Designing an antibody Fv against an archaeal MoaD/ThiS family protein

The target was a MoaD/ThiS family protein from a Thermoprotei archaeon, a relative of the small, ubiquitin-like sulfur carriers. Its site consisted of a short helix, a little strand and several loops rich in charged residues.

Target sequence: MKVNVYFYGVLKKFAGYSHIEVEVEENTSIKKLVRAVIKKINKADFAERFYDRNRDFVKPDIVVLINDKDINLLEGEKTIIKEGNKIVFIPSIHGG

Starting Fv: VH: QVQLQQSGPGLVKPSGTLSLTCAVSGASSSTYYIISWVRQSPGRGLEWIGGITQKGNTGYSPSLKSRVTMSVDQPKNQFSLHLTSVTAADTAVYYCARTHGLIRYWGQGTLVTVSS VL: DIQLTQSPSSLSVSVGDRVTITCRASQAISRNLAWYQQKPGKAPKLLLYAASKLQSGVPSRFSGSGSGTDFTLTISSLQPEDFATYYCQHSPGRTFFGGGTKVEIK

This is the structural model for those sequences.
């Protein structure tokens, strides 16, 4: 299945795109999608800003939205994504 | 600096509605955050009630979902909690907190007692 | 939803003791666990996040470890100001807490 992934702020610059389409297996978790995004972008500086190896997930300062709903109001990293979902990554710490 | 100031009555009658407000200051209006409500009672520790984004998107604890609502007055950065049909079991200290999953900023806490 | 079980529920200890508190998650959560300290009458304070990362301003005698389902908070040499209740919390996700561990004077 295909999902649309959007990057905001500094992540857009490191990714080299504002938007990508990622192909993943059906019933994929947002955690697995994060791994797929890292592979697709394939840039060390992007991965360094985006991914936390200790968490096996995005850096704590990165907001993750699935169809405009924050994963912190859902099942977190285990939230299941569906075909055509809009996935958004926003770095938000230091924005205040 | 970010500050969360709570207000609301500390005494509510059984069957009534608990209503609290959390005013957020010291943050840019463009900064993304979630305001969570957390309560603490003797013997049950910290209990997440729910959270709300600045746009009004909410998520509630499954055990409280039928009785809880949250709202935001976006121009004022004021966030409200309403818990209906209260009983003595709802007596607790209520906190608002600013989160990105982690909780770095807490309100001062409000003791709400449910009693006749 | 993730449930967190802390043990023990309380400890009686002396200044200088090594303190170990555990938190067990109902399902694997990688290293997505935070620890908070709460003193009476005060809001909780973040100590560690991502299982082992110290929040700014937290003394180095606090450390954390674990991955998957089993996590540990360690205080290497307890100080008088460390008598408090400690909570674990899973993040990201709905904000659920462990039941707490009260560390009190022996």
């Amino acid at each position: 299945m295909k999902v649309n992934v959007y990057f905001y702020g500094v992540l857009k610059k490191f990714a080299g795109y504002s938007h990508i389409e990622v192909e993943v297996e059906e019933n994929t978790s947002i955690k697995k999608l994060v791994r797929a995004v890292i592979k697709k972008i394939n840039k060390a500086d992007f991965a360094e800003r985006f991914y936390d190896r200790n968490r096996d997930f995005v850096k704590p300062d990165i907001v993750v939205l699935i169809n405009d709903k924050d994963i912190n109001l859902l099942e977190g990293e285990k939230t299941i994504i569906k075909e055509g979902n809009k996935i958004v990554f926003i770095p938000s710490i230091h924005g205040g | 600096q970010v500050q969360l100031q709570q207000s609301g009555p500390g005494l509510v009658k059984p069957s009534g509605t608990l209503s609290l407000t959390c005013a957020v200051s010291g943050a840019s209006s463009s900064t993304y955050y979630i305001i969570s409500w957390v309560r603490q009672s003797p013997g049950r520790g910290l209990e997440w009630i729910g959270g709300i984004t600045q746009k009004g998107n909410t998520g509630y604890s499954p055990s409280l979902k039928s009785r809880v609502t949250m709202s935001v007055d976006q121009p004022k950065n004021q966030f409200s909690l309403h818990l209906t049909s209260v009983t003595a079991a709802d007596t607790a200290v209520y906190y608002c907190a600013r989160t990105h999953g982690l909780i770095r900023y807490w309100g001062q806490g409000t003791l709400v007692t449910v009693s006749s | 939803d993730i449930q967190l079980t802390q043990s023990p529920s309380s400890l009686s200890v002396s200044v200088g003791d090594r303190v170990t508190i555990t938190c067990r998650a109902s399902q694997a959560i990688s290293r997505n666990l935070a620890w908070y300290q709460q003193k009476p009458g005060k809001a909780p304070k973040l100590l560690l996040y991502a299982a082992s990362k110290l929040q700014s301003g937290v003394p180095s005698r606090f450390s954390g470890s674990g991955s998957g389902t089993d996590f540990t908070l360690t205080i290497s040499s307890l100080q008088p100001e460390d008598f408090a209740t400690y909570y674990c919390q899973h993040s990201p996700g709905r904000t659920f807490f462990g039941g707490g561990t009260k560390v009190e004077i022996k």

Binder residues are marked HC (heavy chain) or LC (light chain), and unmarked residues belong to the target. Numbering runs sequentially along each chain. All structures and effects on binding were computed predictions, and none was measured.

At the start, HC Y32 rested on V63 and hydrogen-bonded to D70, while HC I34 lay against D70 and L73. LC N32 engaged R55, and LC R94 formed a salt bridge with E75. Each round was compared with the parent sequence, the best design up to that point.

1. HC T53D and HC R104Q left the modelled interface about as good as before. HC D53 settled against L73, which the threonine had only grazed, and HC position 104 had no lasting contact either way. LC P92 slipped off F57 and I71, perhaps offsetting any gain. The parent sequence stayed unchanged.

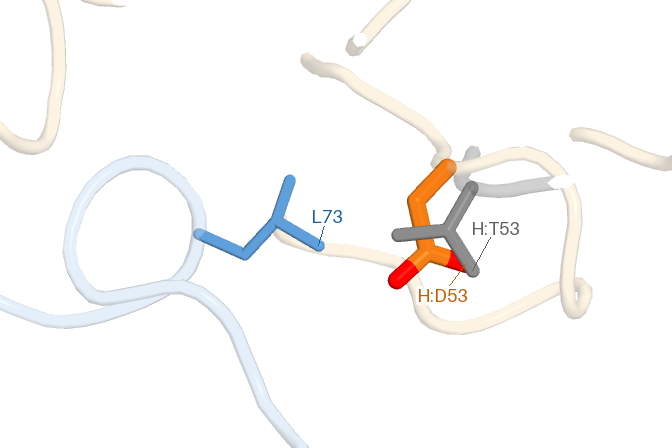
HC T53D beside L73, with the old side chain gray, the new one orange and target residues blue. The close-ups each come from a single predicted structure, whose polar contacts are dashed; the text goes by what most predictions agree on, which may be fewer bonds.

2. HC G101Y, HC L102E and LC S30A were predicted to strengthen binding. Where glycine had offered almost nothing, HC Y101 lay against R55 and P60 and hydrogen-bonded to R55. A tyrosine ring suits the flat faces of arginine and proline, so this was the likeliest source of the gain, though it was not isolated. HC E102 made no lasting contact, and LC A30 gave up a hydrogen bond to K31. All three swaps entered the parent sequence.

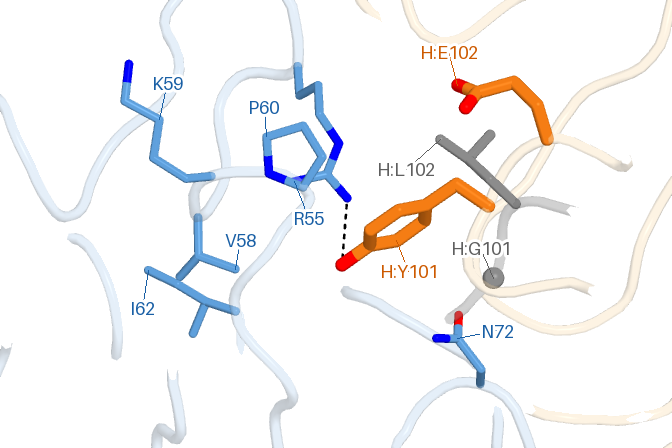
HC G101Y and HC L102E near R55, P60 and N72.

3. With HC T31H, HC Y101W, LC Q27W and LC A30L, the modelled interface deteriorated. HC W101 spread across R55, F57, V58 and P60, and LC L30 covered N54 through D56. However, the hydrogen bonds from HC Y101 to R55 and LC Q27 to K78 disappeared, as did HC T31's contact with G95. Extra bulk apparently did not repay those losses.

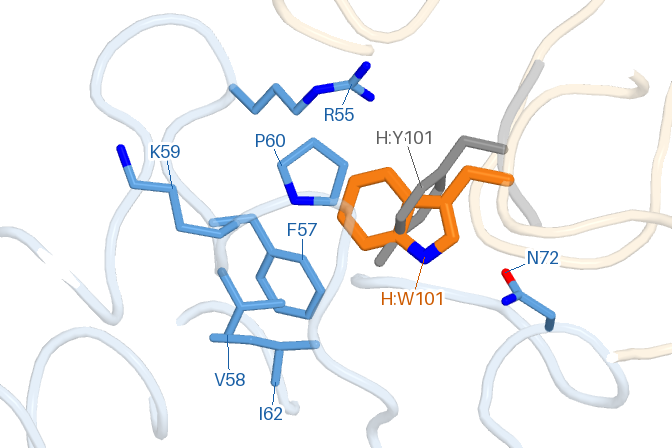
HC Y101W among R55, F57, V58 and P60.

4. HC Y32F, HC Y101S, HC Y105N and LC Q27M were predicted to weaken binding greatly. HC F32 kept V63 but lacked the hydroxyl to bond with D70, and HC S101 was too short to cover R55 and P60. LC M27 touched K78 without a hydrogen bond, while HC position 105 remained off the target. Any of the lost contacts could have mattered.

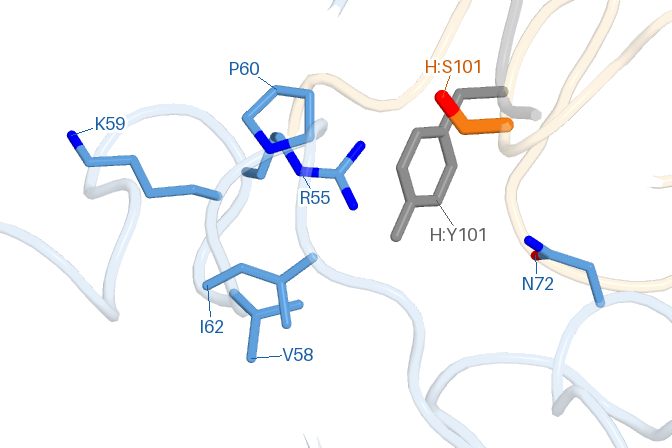
HC Y101S near R55, P60 and N72.

5. The combination of HC G59D, HC Y101W and HC Y105W was predicted to destabilize the complex severely. No reliable binding arrangement emerged, so contacts could not explain the result. HC W101 had been accommodated in round 3, which cast some suspicion on the other two swaps.

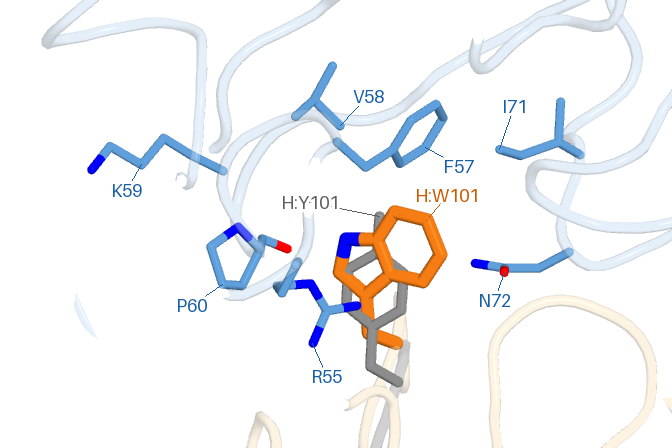
HC Y101W with R55, F57, P60 and N72.

6. After HC G51H, HC T53I, HC Y101T and HC Y105V, the modelled interface deteriorated sharply, and the Fv again could not be placed with confidence. Removing the ring that covered R55 and P60, or enlarging residues beside L73, were possible but unconfirmed causes.

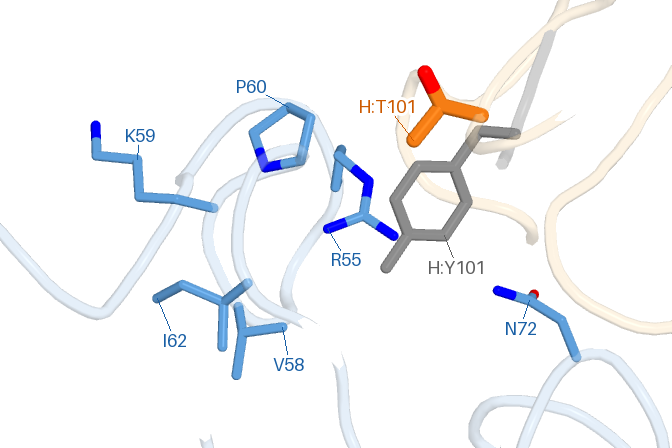
HC Y101T laid onto the parent's pose, near R55 and P60.

7. HC H100Q, HC Y101G, LC A30G and LC T95G were predicted to weaken binding substantially. HC H100 had hydrogen-bonded to the P60 backbone, whereas the glutamine only brushed S92 through H94. None of the new glycines held the target, and the LC R94 salt bridge to E75 was lost. Stripping side chains probably cost both packing and loop rigidity.

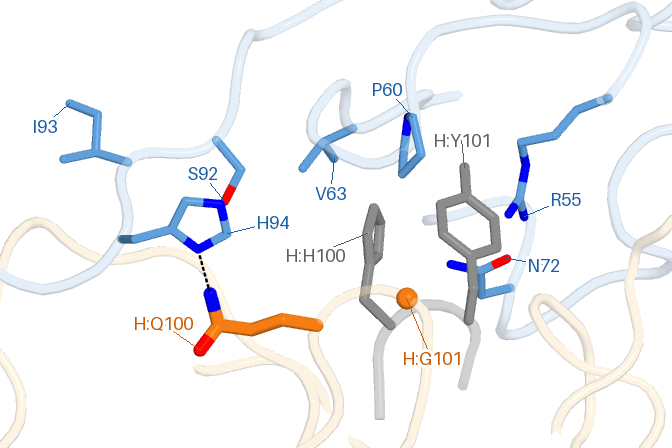
HC H100Q and HC Y101G with R55, P60, N72 and H94.

8. HC N57Q with HC G59L was predicted to destabilize the complex markedly. Both residues gained contacts: HC Q57 reached the backbones of D68 and D70, and HC L59 pressed on L73. Yet hydrogen bonds from HC T58 to K69, LC N32 to R55 and LC G93 to N72 were lost. The local gains may have disturbed the wider fit.

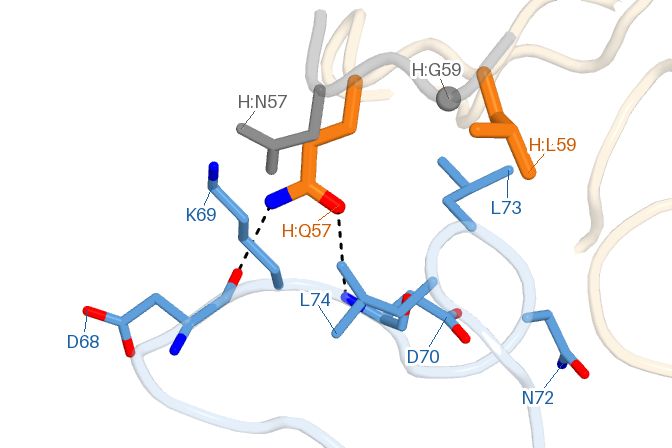
HC N57Q and HC G59L near D68, K69, D70 and L73.

9. HC N57Q was paired with LC P92D, and the modelled interface improved. The longer glutamine bonded to the D68 backbone, which asparagine had scarcely reached in the parent. LC D92 replaced a loosely touching proline, fitting against G76 and E77 and bonding to the E77 backbone. That bond may have compensated for placing two acids close together. Both swaps joined the parent sequence, and the shared glutamine made HC G59L the likelier liability in round 8.

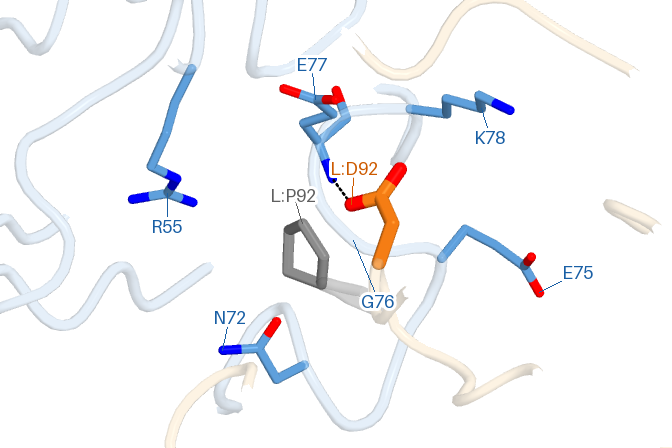
LC P92D beside G76, E77 and K78.

10. HC Y32S and HC Q57Y were predicted to weaken binding drastically, leaving no dependable pose to inspect. In the parent, HC Y32 had spanned V63, H94 and D70, a reach serine could not match. HC Q57's bond to D68 was also at stake, so the blame could not be divided.

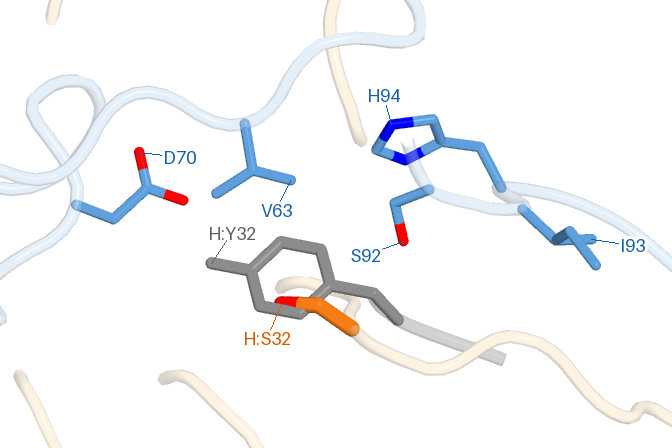
HC Y32S laid onto the parent's pose, near V63, D70 and H94.

11. With HC G51S, HC Q57N, LC D92Y and LC G93S, the modelled interface deteriorated greatly. LC Y92 lay against K31, E77 and K78, and LC S93 made a backbone bond with G76, while HC S51 still only skimmed L73. The shorter HC N57 lost D68, and HC Y101 lost its bond to R55. Removing the like-charge pairing with E77 did not rescue this combination.

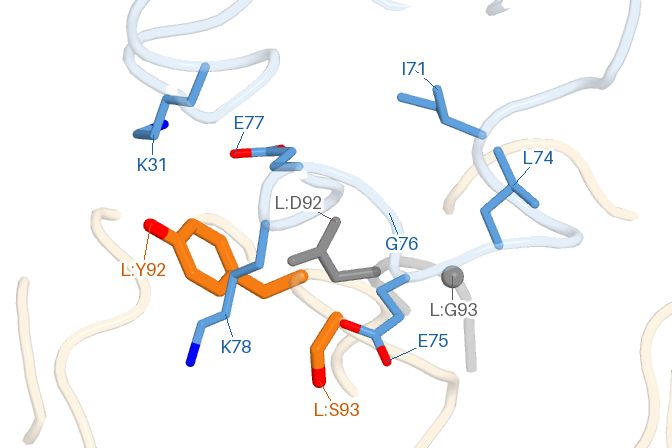
LC D92Y and LC G93S near K31, G76, E77 and K78.

12. HC G51Q, LC R31Q, LC N32S and LC D92L were predicted to destabilize the complex strongly. The Fv shifted, and HC Q51 bonded to the N72 backbone. LC Q31 kept its packing on N54 but lost the hydrogen bonds, LC S32 largely let go of R55, and LC L92 touched F57 and E77 without bonding to the E77 backbone. The new position seemingly fitted the polar groups less well.

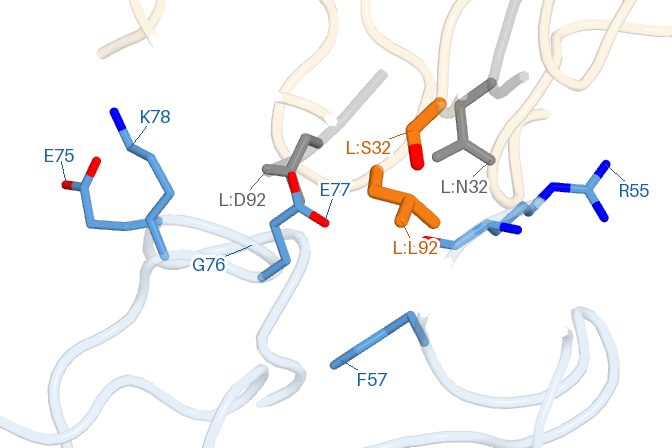
LC D92L and LC N32S near R55, F57 and E77.

13. Under HC Y32W, HC R98L, HC H100Y and LC D92W, the modelled interface deteriorated badly. HC W32 retained V63 and the D70 bond, but HC Y100 abandoned P60 and H94, and HC L98 lost the arginine's faint contact with the target's tail. LC W92 turned from G76 and E77 toward R55 and F57. The larger rings appeared to fit poorly at HC 100 and LC 92.

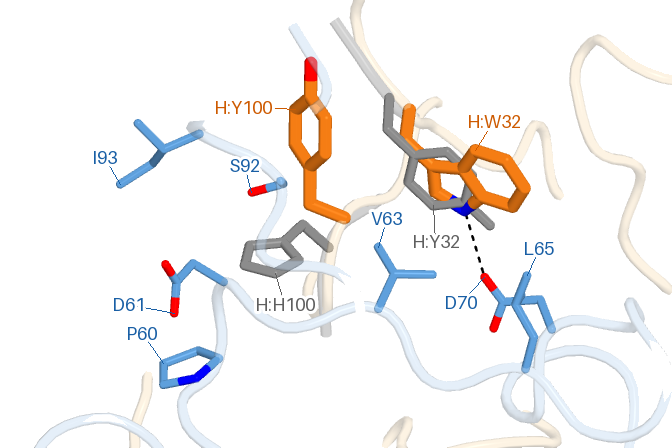
HC Y32W and HC H100Y near P60, V63, L65 and D70.

14. HC Y101F and LC G93R were predicted to weaken binding by a wide margin. HC F101 still covered R55 and P60 but could not hydrogen-bond to R55. LC R93 reached E75, while neighboring LC D92 lost G76 and its E77 backbone bond. Either the missing hydroxyl or the loss of glycine's room to bend could have been responsible.

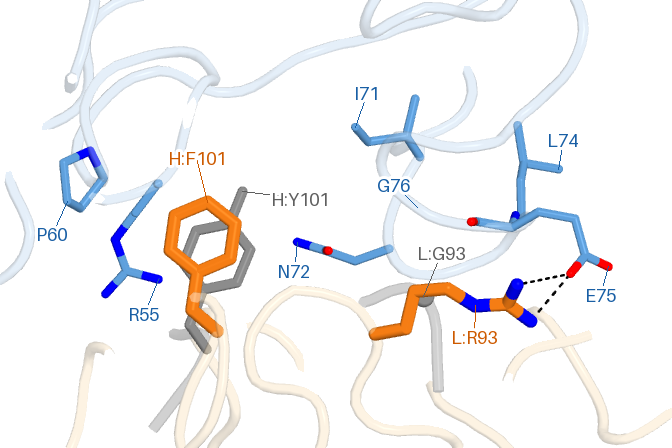
LC G93R and HC Y101F with R55, P60, E75 and G76.

15. HC H100S, HC Y101G, LC A30S and LC D92P were predicted to destabilize the complex considerably. The shrunken HC side chains gave up P60, R55 and nearly all contact with H94, and LC P92 only brushed G76 and E77. LC S30 regained its bond to K31, apparently too little in exchange.

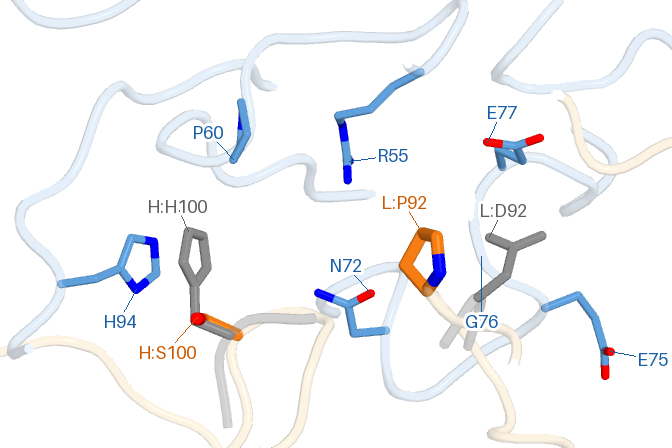
LC D92P and HC H100S with P60, G76, E77 and H94.

16. HC T53D, HC R104Q, LC R31Q and LC S52D were predicted to strengthen binding, and all were kept. HC D53 stayed on L73, and LC Q31 held its packing and backbone bond with N54, losing the side-chain bond. HC Q104 and LC D52 had no lasting contacts, and HC Y101 even lost R55, so contacts did not explain the gain. The HC pair had been neutral in round 1, hinting at the LC swaps or the changed background. A lower positive charge near R55 may have helped.

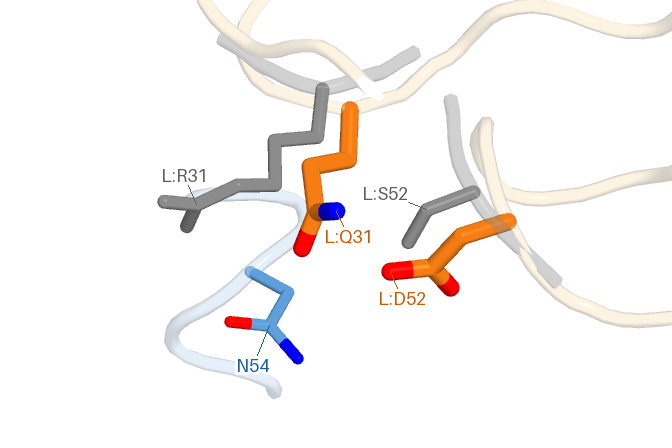
LC R31Q and LC S52D near N54.

The round 16 design was the best overall, with a confidently modelled interface and far stronger predicted binding than the start. It carried HC T53D, N57Q, G101Y, L102E and R104Q, plus LC S30A, R31Q, S52D and P92D.

Final Fv: VH: QVQLQQSGPGLVKPSGTLSLTCAVSGASSSTYYIISWVRQSPGRGLEWIGGIDQKGQTGYSPSLKSRVTMSVDQPKNQFSLHLTSVTAADTAVYYCARTHYEIQYWGQGTLVTVSS VL: DIQLTQSPSSLSVSVGDRVTITCRASQAIAQNLAWYQQKPGKAPKLLLYAADKLQSGVPSRFSGSGSGTDFTLTISSLQPEDFATYYCQHSDGRTFFGGGTKVEIK

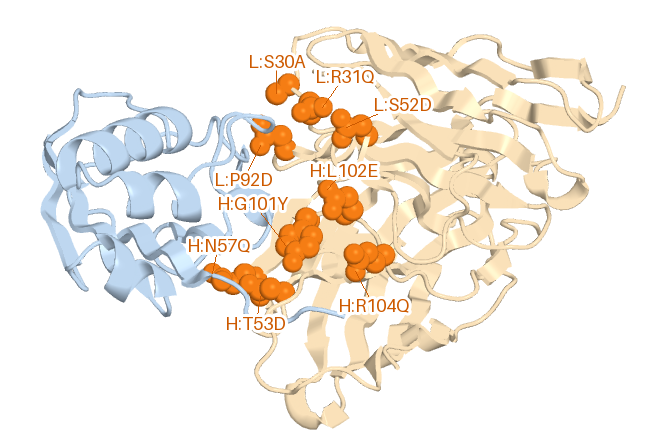
The final complex, with the target pale blue, the binder pale orange and side chains that differ from the start as orange spheres.

On the heavy chain, the predictions favored tyrosine at HC 32 to bond with D70, tyrosine at HC 101 to cover P60, and glutamine at HC 57 to reach the D68 backbone. HC I34 and HC D53 lay against L73. On the light chain, they favored a small residue at LC 30 and asparagine at LC 32 against R55, aspartate at LC 92 for the E77 backbone, and amides at LC 27 and LC 31 for K78 and N54. LC R94 supplied the positive charge for E75.

The predictions disfavored designs that replaced either tyrosine or HC H100, enlarged the glycines at HC 51, HC 59 or LC 93, or put bulky hydrophobic residues at LC 92. Because swaps always came in groups, these preferences remained inferences. Overall, the models favored well-placed rings and polar side chains that reached the target's backbone over added bulk.